# Shaping a minibinder against a universal stress protein

A lysine near the C terminus marks one end of the site on our target, a universal stress protein from an Actinomycetes bacterium. It closes a largely hydrophobic strand, flanked by helices and loops, that faces a 66-residue minibinder. Every structure here is computed, and every verdict on binding is a prediction rather than a measurement.

Target: MYSTIAVGSDGSDTAAIAVRAAIDIASRYGAKLLILGAHESAAGASVMAASAGVAIPADPDWEQSLDREVAGDLQPLIDEAAAAGVQAELVVGSGPPAEVLCEVAESRNVDLLVVGSKGMKRKVLGSVPNTVTHKAPCSVLLVKTA

Starting binder: QAAAARRRRFLHDAGDYYLYLYFDAPLKEGAEPVEEIDSAADLERYFKEDSGQYEAALRLMRDLAQ

Here is the predicted structure of the unmutated complex.
Amino acid sequence: MYSTIAVGSDGSDTAAIAVRAAIDIASRYGAKLLILGAHESAAGASVMAASAGVAIPADPDWEQSLDREVAGDLQPLIDEAAAAGVQAELVVGSGPPAEVLCEVAESRNVDLLVVGSKGMKRKVLGSVPNTVTHKAPCSVLLVKTA
Amino acid sequence: QAAAARRRRFLHDAGDYYLYLYFDAPLKEGAEPVEEIDSAADLERYFKEDSGQYEAALRLMRDLAQ
């Protein structure tokens, strides 16, 4: 029996299809749902900027602001889950999206990780399904988002 | 080697979904390693039935087939 289901979302309409599928599955099995978001870390931004020959300021509040922004973008999905009777928790991580999803899946003992399969034109999401299916510590459901 | 029997990725195409099943369960003795599962019956053929992950996978595959 699935106890903890997680779904990755970048807040897009395409990702919402995957989130709604995850809500339906969690409701059917009485599972807790984790809605996962990710933003770039300060360290990751520095590496990318150095590769492009650009410096970025080291600002300790920068990541906290991104955490709040991602959480705000994803809060409506928490509200949708609650309306469907699903206990949902928002989890925001810092770093590459596929790595964040896999780390949370391991640390929170996720039984099923849900992601959208569509993302061919959005390289972050397009590479996320491929990476997650190879690296996740649990079963992965790809939702075909056309 | 023993690590090779630890975890398996299995692909199932369920129409609107692709399901990649991972198990920390040993294969039945003498069973071939399996990388692709077409149906719930394939799971029953290759795996011991006493894990909660196995039962959860079977239920999900059947529910997604609807």

Initially, the binder's second strand pairs with target Val140 and Leu142, and its second helix rests against target Met1, Tyr2, Tyr29 and Leu112. Each mutant is made from, and compared with, the working design, the best so far.

## p.Tyr18Ile + p.Tyr22Leu + p.Pro33Asp + p.Val34Phe

One would expect this mutant to bind more tightly, and it becomes the working design. On the strand, Ile18 keeps the backbone bond to target Leu142, while its side chain shifts from Leu142 toward Arg122, still touching Lys144. Leu22 gives up tyrosine's hydrogen bond to the target Thr133 backbone and settles against Pro137 and Cys138. In the loop, Phe34 newly reaches target Thr133 and His134, while position 33 stays out of contact.

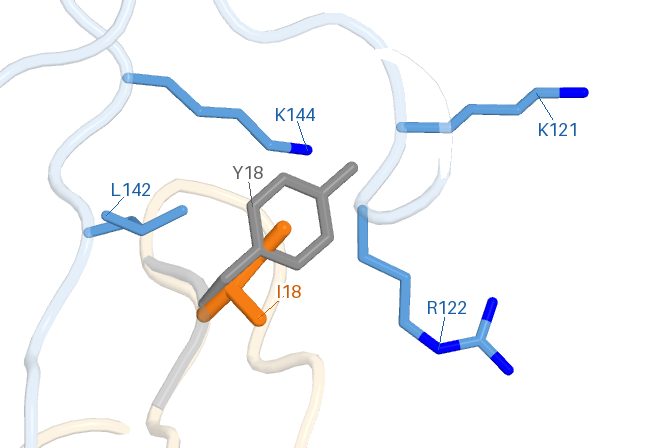
p.Tyr18Ile near target Arg122, Leu142 and Lys144, with the old side chain gray, the new orange and target residues blue. These views use one predicted model apiece and draw its polar contacts as dashes; only those that persist from model to model count as bonds in the text.

## p.Asp13Thr + p.Tyr17Arg + p.Gly52Arg

The model suggests these mutations lower affinity, and it cannot place the binder reliably. Asp13 offered a negative charge near target Lys144, Tyr17 covered Leu141 and Val143, and Gly52 bonded to the Met1 backbone. Arginine plausibly suits that hydrophobic patch poorly, though nothing isolates it.

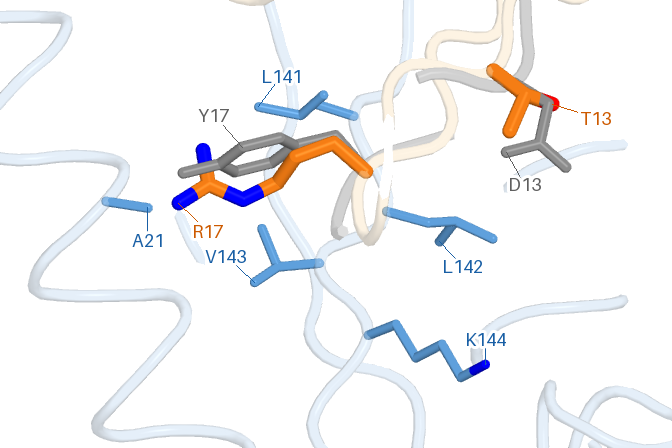
p.Tyr17Arg and p.Asp13Thr near target Leu141, Val143 and Lys144.

## p.Gly15Phe + p.Tyr17Glu + p.Leu19Val + p.Leu22Tyr

Introduced together, these leave predicted affinity severely compromised, with no dependable pose. Glu17 and Val19 replace two side chains covering target Leu141, and phenylalanine may strain the loop where Gly15 bonded to target Lys144. Tyr22 was accommodated in the starting design, making it a less likely culprit.

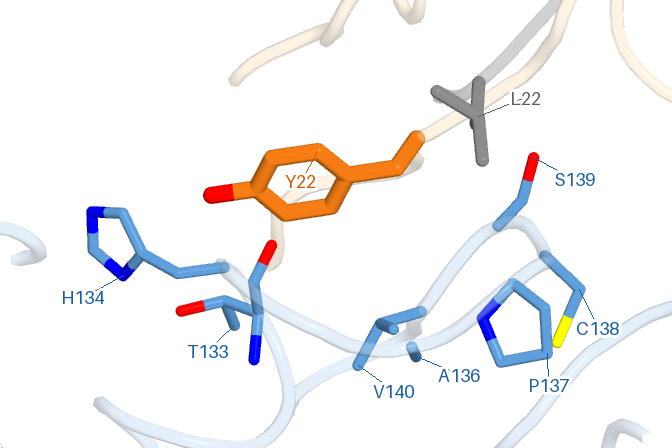
p.Leu22Tyr, overlaid on the earlier pose, near target Thr133, Pro137 and Cys138.

## p.Leu19Ala + p.Leu21Asn + p.Glu36Leu + p.Arg59Pro

The modelled interface binds far worse, and its geometry is uncertain. Two strand leucines, one against target Leu141 and one grazing Tyr2 and Ser139, become smaller or polar. Leu36 cannot keep the salt bridge to target Arg122, and proline may break the helix where Arg59 met target Arg28 and Tyr29.

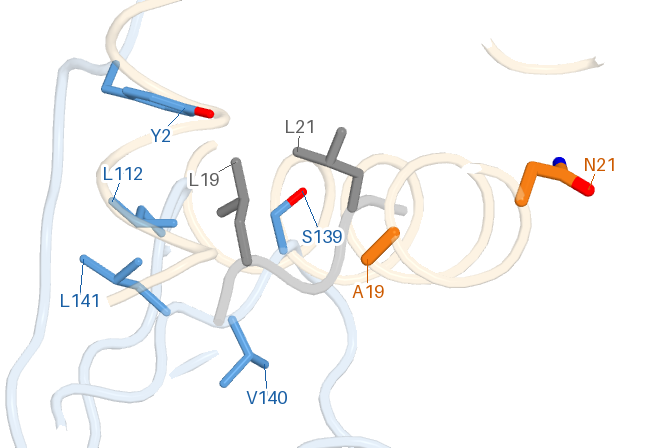
p.Leu19Ala and p.Leu21Asn, overlaid on the earlier pose, near target Tyr2, Ser139 and Leu141.

## p.Tyr17Phe + p.Leu19Trp + p.Ala56Val + p.Leu60Phe

This mutant shows greatly reduced predicted binding and no trustworthy placement. All four side chains are hydrophobic, but three grow. Leu19 lay against target Leu141, Ala56 against Met1 and Tyr2, and Leu60 among Tyr2, Ile25, Tyr29 and Leu112, so I suspect crowding.

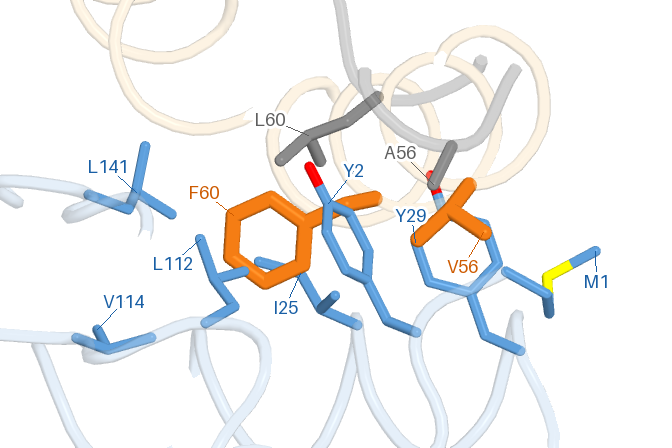
p.Leu60Phe and p.Ala56Val, overlaid on the earlier pose, near target Tyr2, Ile25, Tyr29 and Leu112.

## p.Arg7Ile + p.Asp63Gln + p.Leu64Ser

We would expect much weaker binding here, and the docking is unresolved. Isoleucine cannot reproduce Arg7's side-chain hydrogen bond to the target Pro137 backbone. On the helix, the mutations replace Asp63, which bonded to target Tyr29, and Leu64, which brushed Leu141. Any of these could matter.

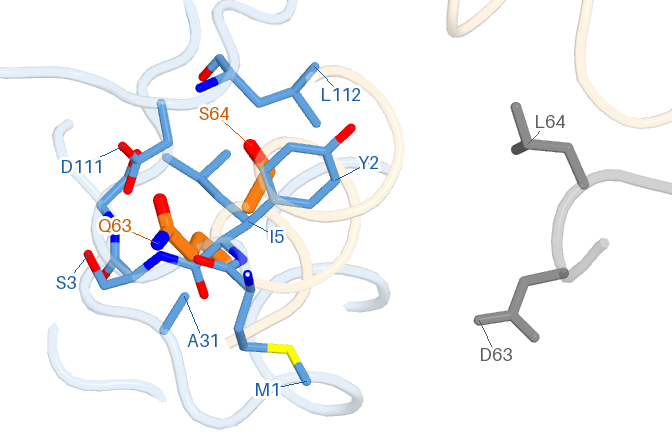
p.Asp63Gln and p.Leu64Ser, overlaid on the earlier pose, near target Met1, Tyr2 and Leu112.

## p.Ile18Tyr + p.Asp33Pro + p.Phe34Val

The model puts affinity about where it was, so the working design stands. Tyr18 returns to target Leu142, Val34 loses Thr133 and His134, and binder Arg9 gains bonds to the target backbone. Only p.Tyr22Leu survives from the first mutant, which points to it as the source of that gain, perhaps through a better fit against target Pro137 and Cys138.

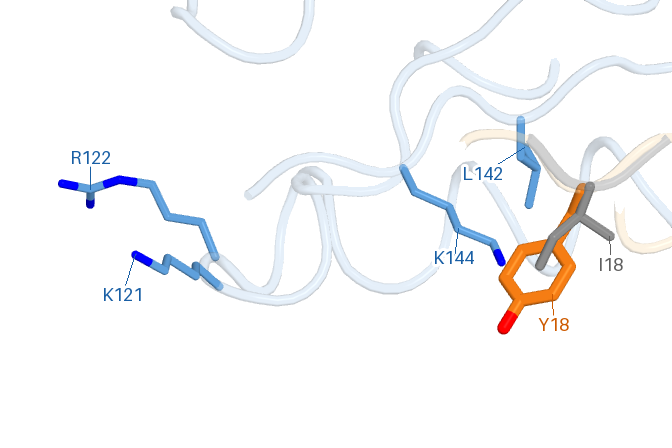
p.Ile18Tyr near target Arg122, Leu142 and Lys144.

## p.Glu32Pro + p.Tyr46Lys + p.Gly52Pro

These mutations give a greatly improved predicted affinity, and all three carry forward. The contacts do not explain it. Positions 32 and 46 have no lasting target contact, Pro52 only grazes target Met1 where glycine made a backbone bond, and binder Arg59 loses its bond to target Arg28. The prolines may stiffen the binder.

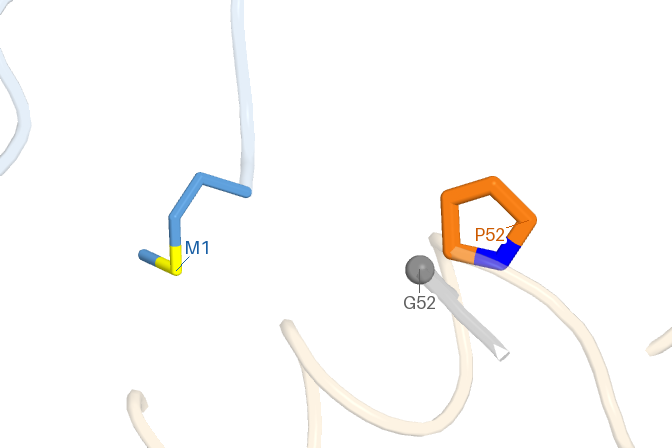
p.Gly52Pro beside target Met1.

## p.Gly15Gln + p.Asp16Tyr + p.Pro52Tyr

For this mutant, the predicted interface is far worse and cannot be firmly located. Gly15 and Asp16 both bonded to target Lys144 through their backbones, and larger residues might reshape that loop. The helix also loses Pro52, beside target Met1, so the cause is ambiguous.

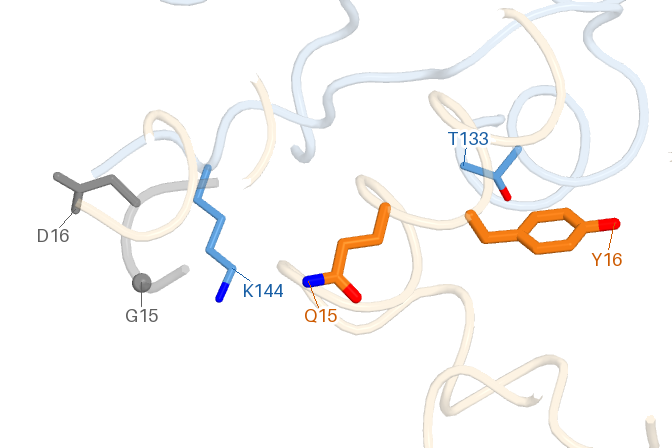
p.Asp16Tyr and p.Gly15Gln, overlaid on the earlier pose, near target Thr133 and Lys144.

## p.Ile18Trp + p.Tyr20Gln + p.Arg59Val

Computed binding is sharply reduced, without a credible pose. Trp18 adds bulk beside target Leu142 and Lys144, while Gln20 removes the ring covering Thr133 and Leu142. Either could disturb the strand pairing. Val59 also shortens a side chain that lay along target Met1 and Tyr29.

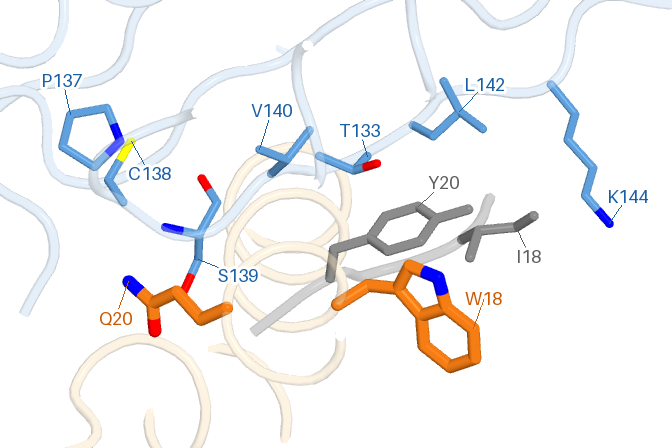
p.Ile18Trp and p.Tyr20Gln, overlaid on the earlier pose, near target Thr133, Leu142 and Lys144.

## p.Leu21Glu + p.Asp33Glu + p.Phe34Leu + p.Ala56Glu

One would expect far weaker binding, and the binder's position is in doubt. Leu21 skimmed target Ser139, Phe34 touched His134, and Asp33 made no stable contact. Glu56 puts a long, charged side chain where alanine fitted against target Met1 and Tyr2, a plausible but unproven cause.

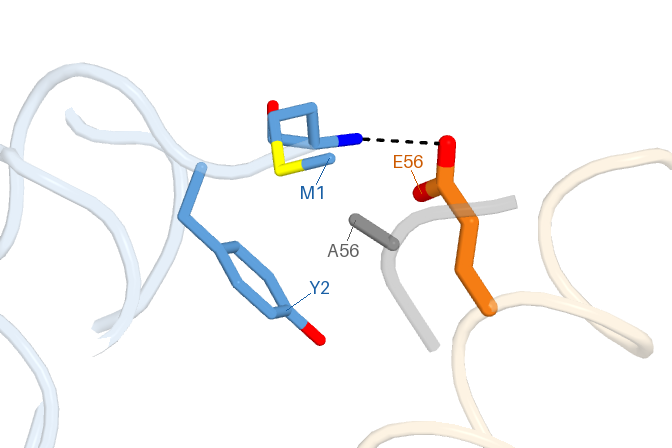
p.Ala56Glu beside target Met1 and Tyr2.

## p.Ile18Leu + p.Leu19Phe + p.Tyr20Phe + p.Leu64Gln

The model suggests much lower affinity, although all three strand positions keep their contacts. Gln64 loses a marginal touch on target Leu141, and binder Arg59 leaves target Met1. Those small losses hardly explain so large a drop.

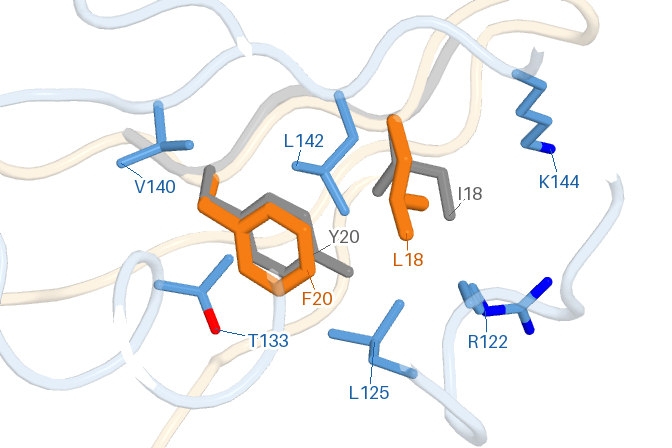
p.Tyr20Phe and p.Ile18Leu near target Thr133, Leu142 and Lys144.

## p.Asp16Asn + p.Leu22Lys + p.Pro52Lys + p.Arg59Val

With these mutations, predicted affinity is compromised. Asn16 and Val59 preserve their predecessors' contacts, but Lys52 leaves target Met1. Lys22 trades contact with target Pro137 for hydrogen bonds to the Thr133 and Ala136 backbones, which may not repay the cost of desolvating its charge.

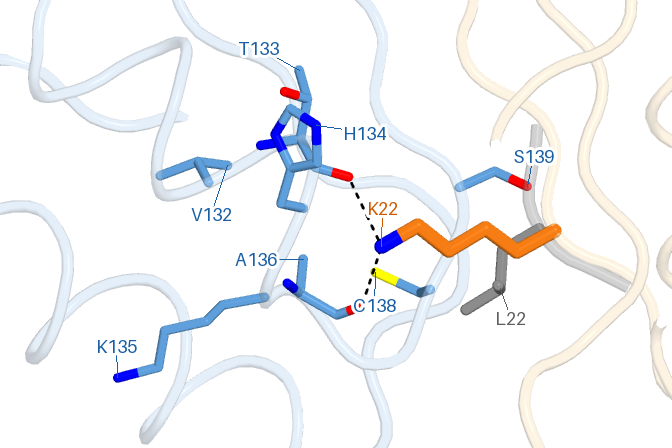
p.Leu22Lys near target Thr133, Ala136 and Cys138.

## p.Asp13Lys + p.Ile18Pro + p.Leu22Arg + p.Phe34Val

This interface is modelled to bind far worse. Target Lys144 loses its salt bridge to position 13, its contact with position 18 and its bond to Gly15. Arg22 bonds to the target Ala136 backbone but abandons Pro137 and Cys138, and Val34 leaves His134. Both ends of the strand suffer, so blame cannot be apportioned.

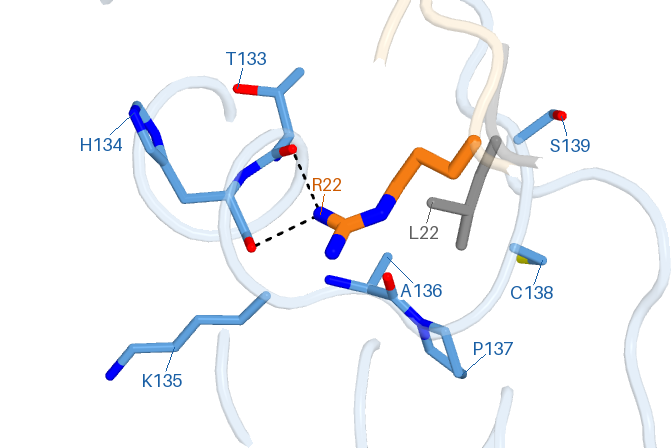
p.Leu22Arg near target Ala136, Pro137 and Cys138.

## p.Ala2Pro + p.Leu11Arg + p.Ala31Gln + p.Tyr54Arg

This mutant shows improved predicted binding and becomes the working design. None of these binder positions holds a target contact before or after, so the gain is presumably indirect, perhaps from a more polar surface or a steadier fold.

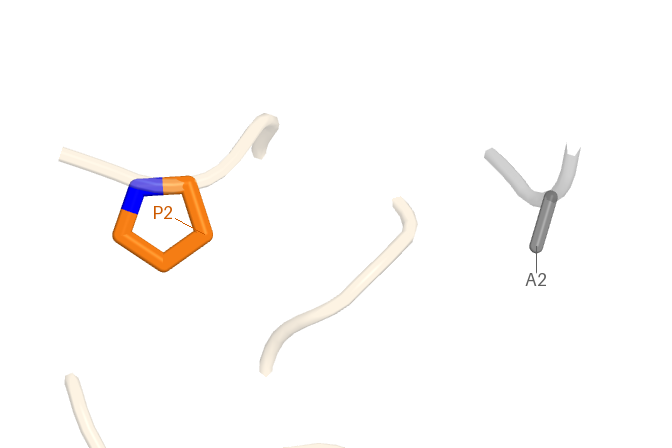
p.Ala2Pro, with the old binder overlaid on the new pose and no target residue close enough to draw.

## p.Ile18Glu + p.Leu19Ile + p.Tyr20Lys

We would expect weaker binding from this mutant. The backbone pairing survives, but Glu18 loses target Lys144 despite its opposite charge, Ile19 only brushes Val140 and Leu141, and Lys20 uncovers Leu142. Binder Leu60 also slips from target Ile25 and Tyr29. Poorer hydrophobic coverage is the likely cost.

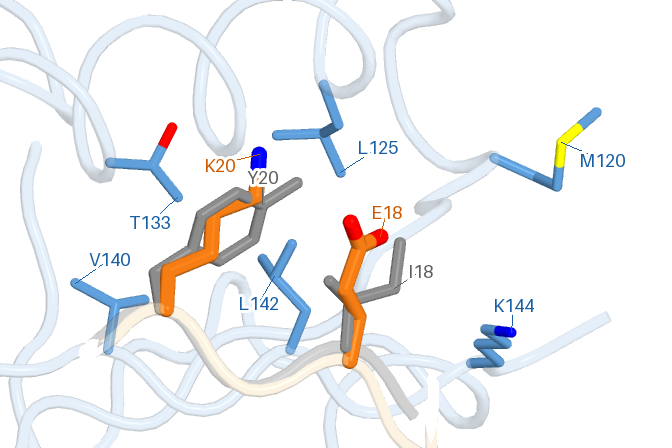
p.Ile18Glu and p.Tyr20Lys near target Thr133, Leu142 and Lys144.

## What the target asks of a binder

The best design is the mutant that added p.Ala2Pro + p.Leu11Arg + p.Ala31Gln + p.Tyr54Arg. It has a confidently modelled interface and is predicted to bind far better than the start.

Final binder: QPAAARRRRFRHDAGDYILYLLFDAPLKEGQPDFEEIDSAADLERKFKEDSPQREAALRLMRDLAQ

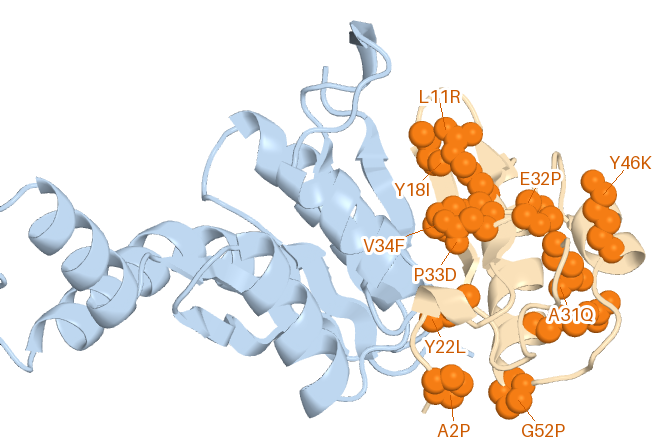
The final complex, with the target pale blue, the binder pale orange and side chains that differ from the start as orange spheres.

The predictions favor a binder strand paired with target Val140 and Leu142. Its Tyr17 and Leu19 cover target Leu141, Tyr20 covers Thr133 and Leu142, and position 18 accepts isoleucine or tyrosine. Leu22, against target Pro137 and Cys138, is the best-supported single mutation. At the other end, binder Asp13 and the Gly15–Asp16 backbone hold target Lys144.

On the helix, they favor a small Ala56 against target Met1 and Tyr2, Leu60 in the hydrophobic hollow by Ile25 and Leu112, and Asp63 bonding to Tyr29. Prolines at binder positions 32 and 52 and a more polar outer surface accompany predicted gains, though only as parts of groups.

The predictions argue against charges on the strand's hydrophobic positions, extra bulk at 19, 56 and 60, replacing Gly15, and proline at 18 or 59. Each of these cautions rests on combined mutations, so none is established for a single residue.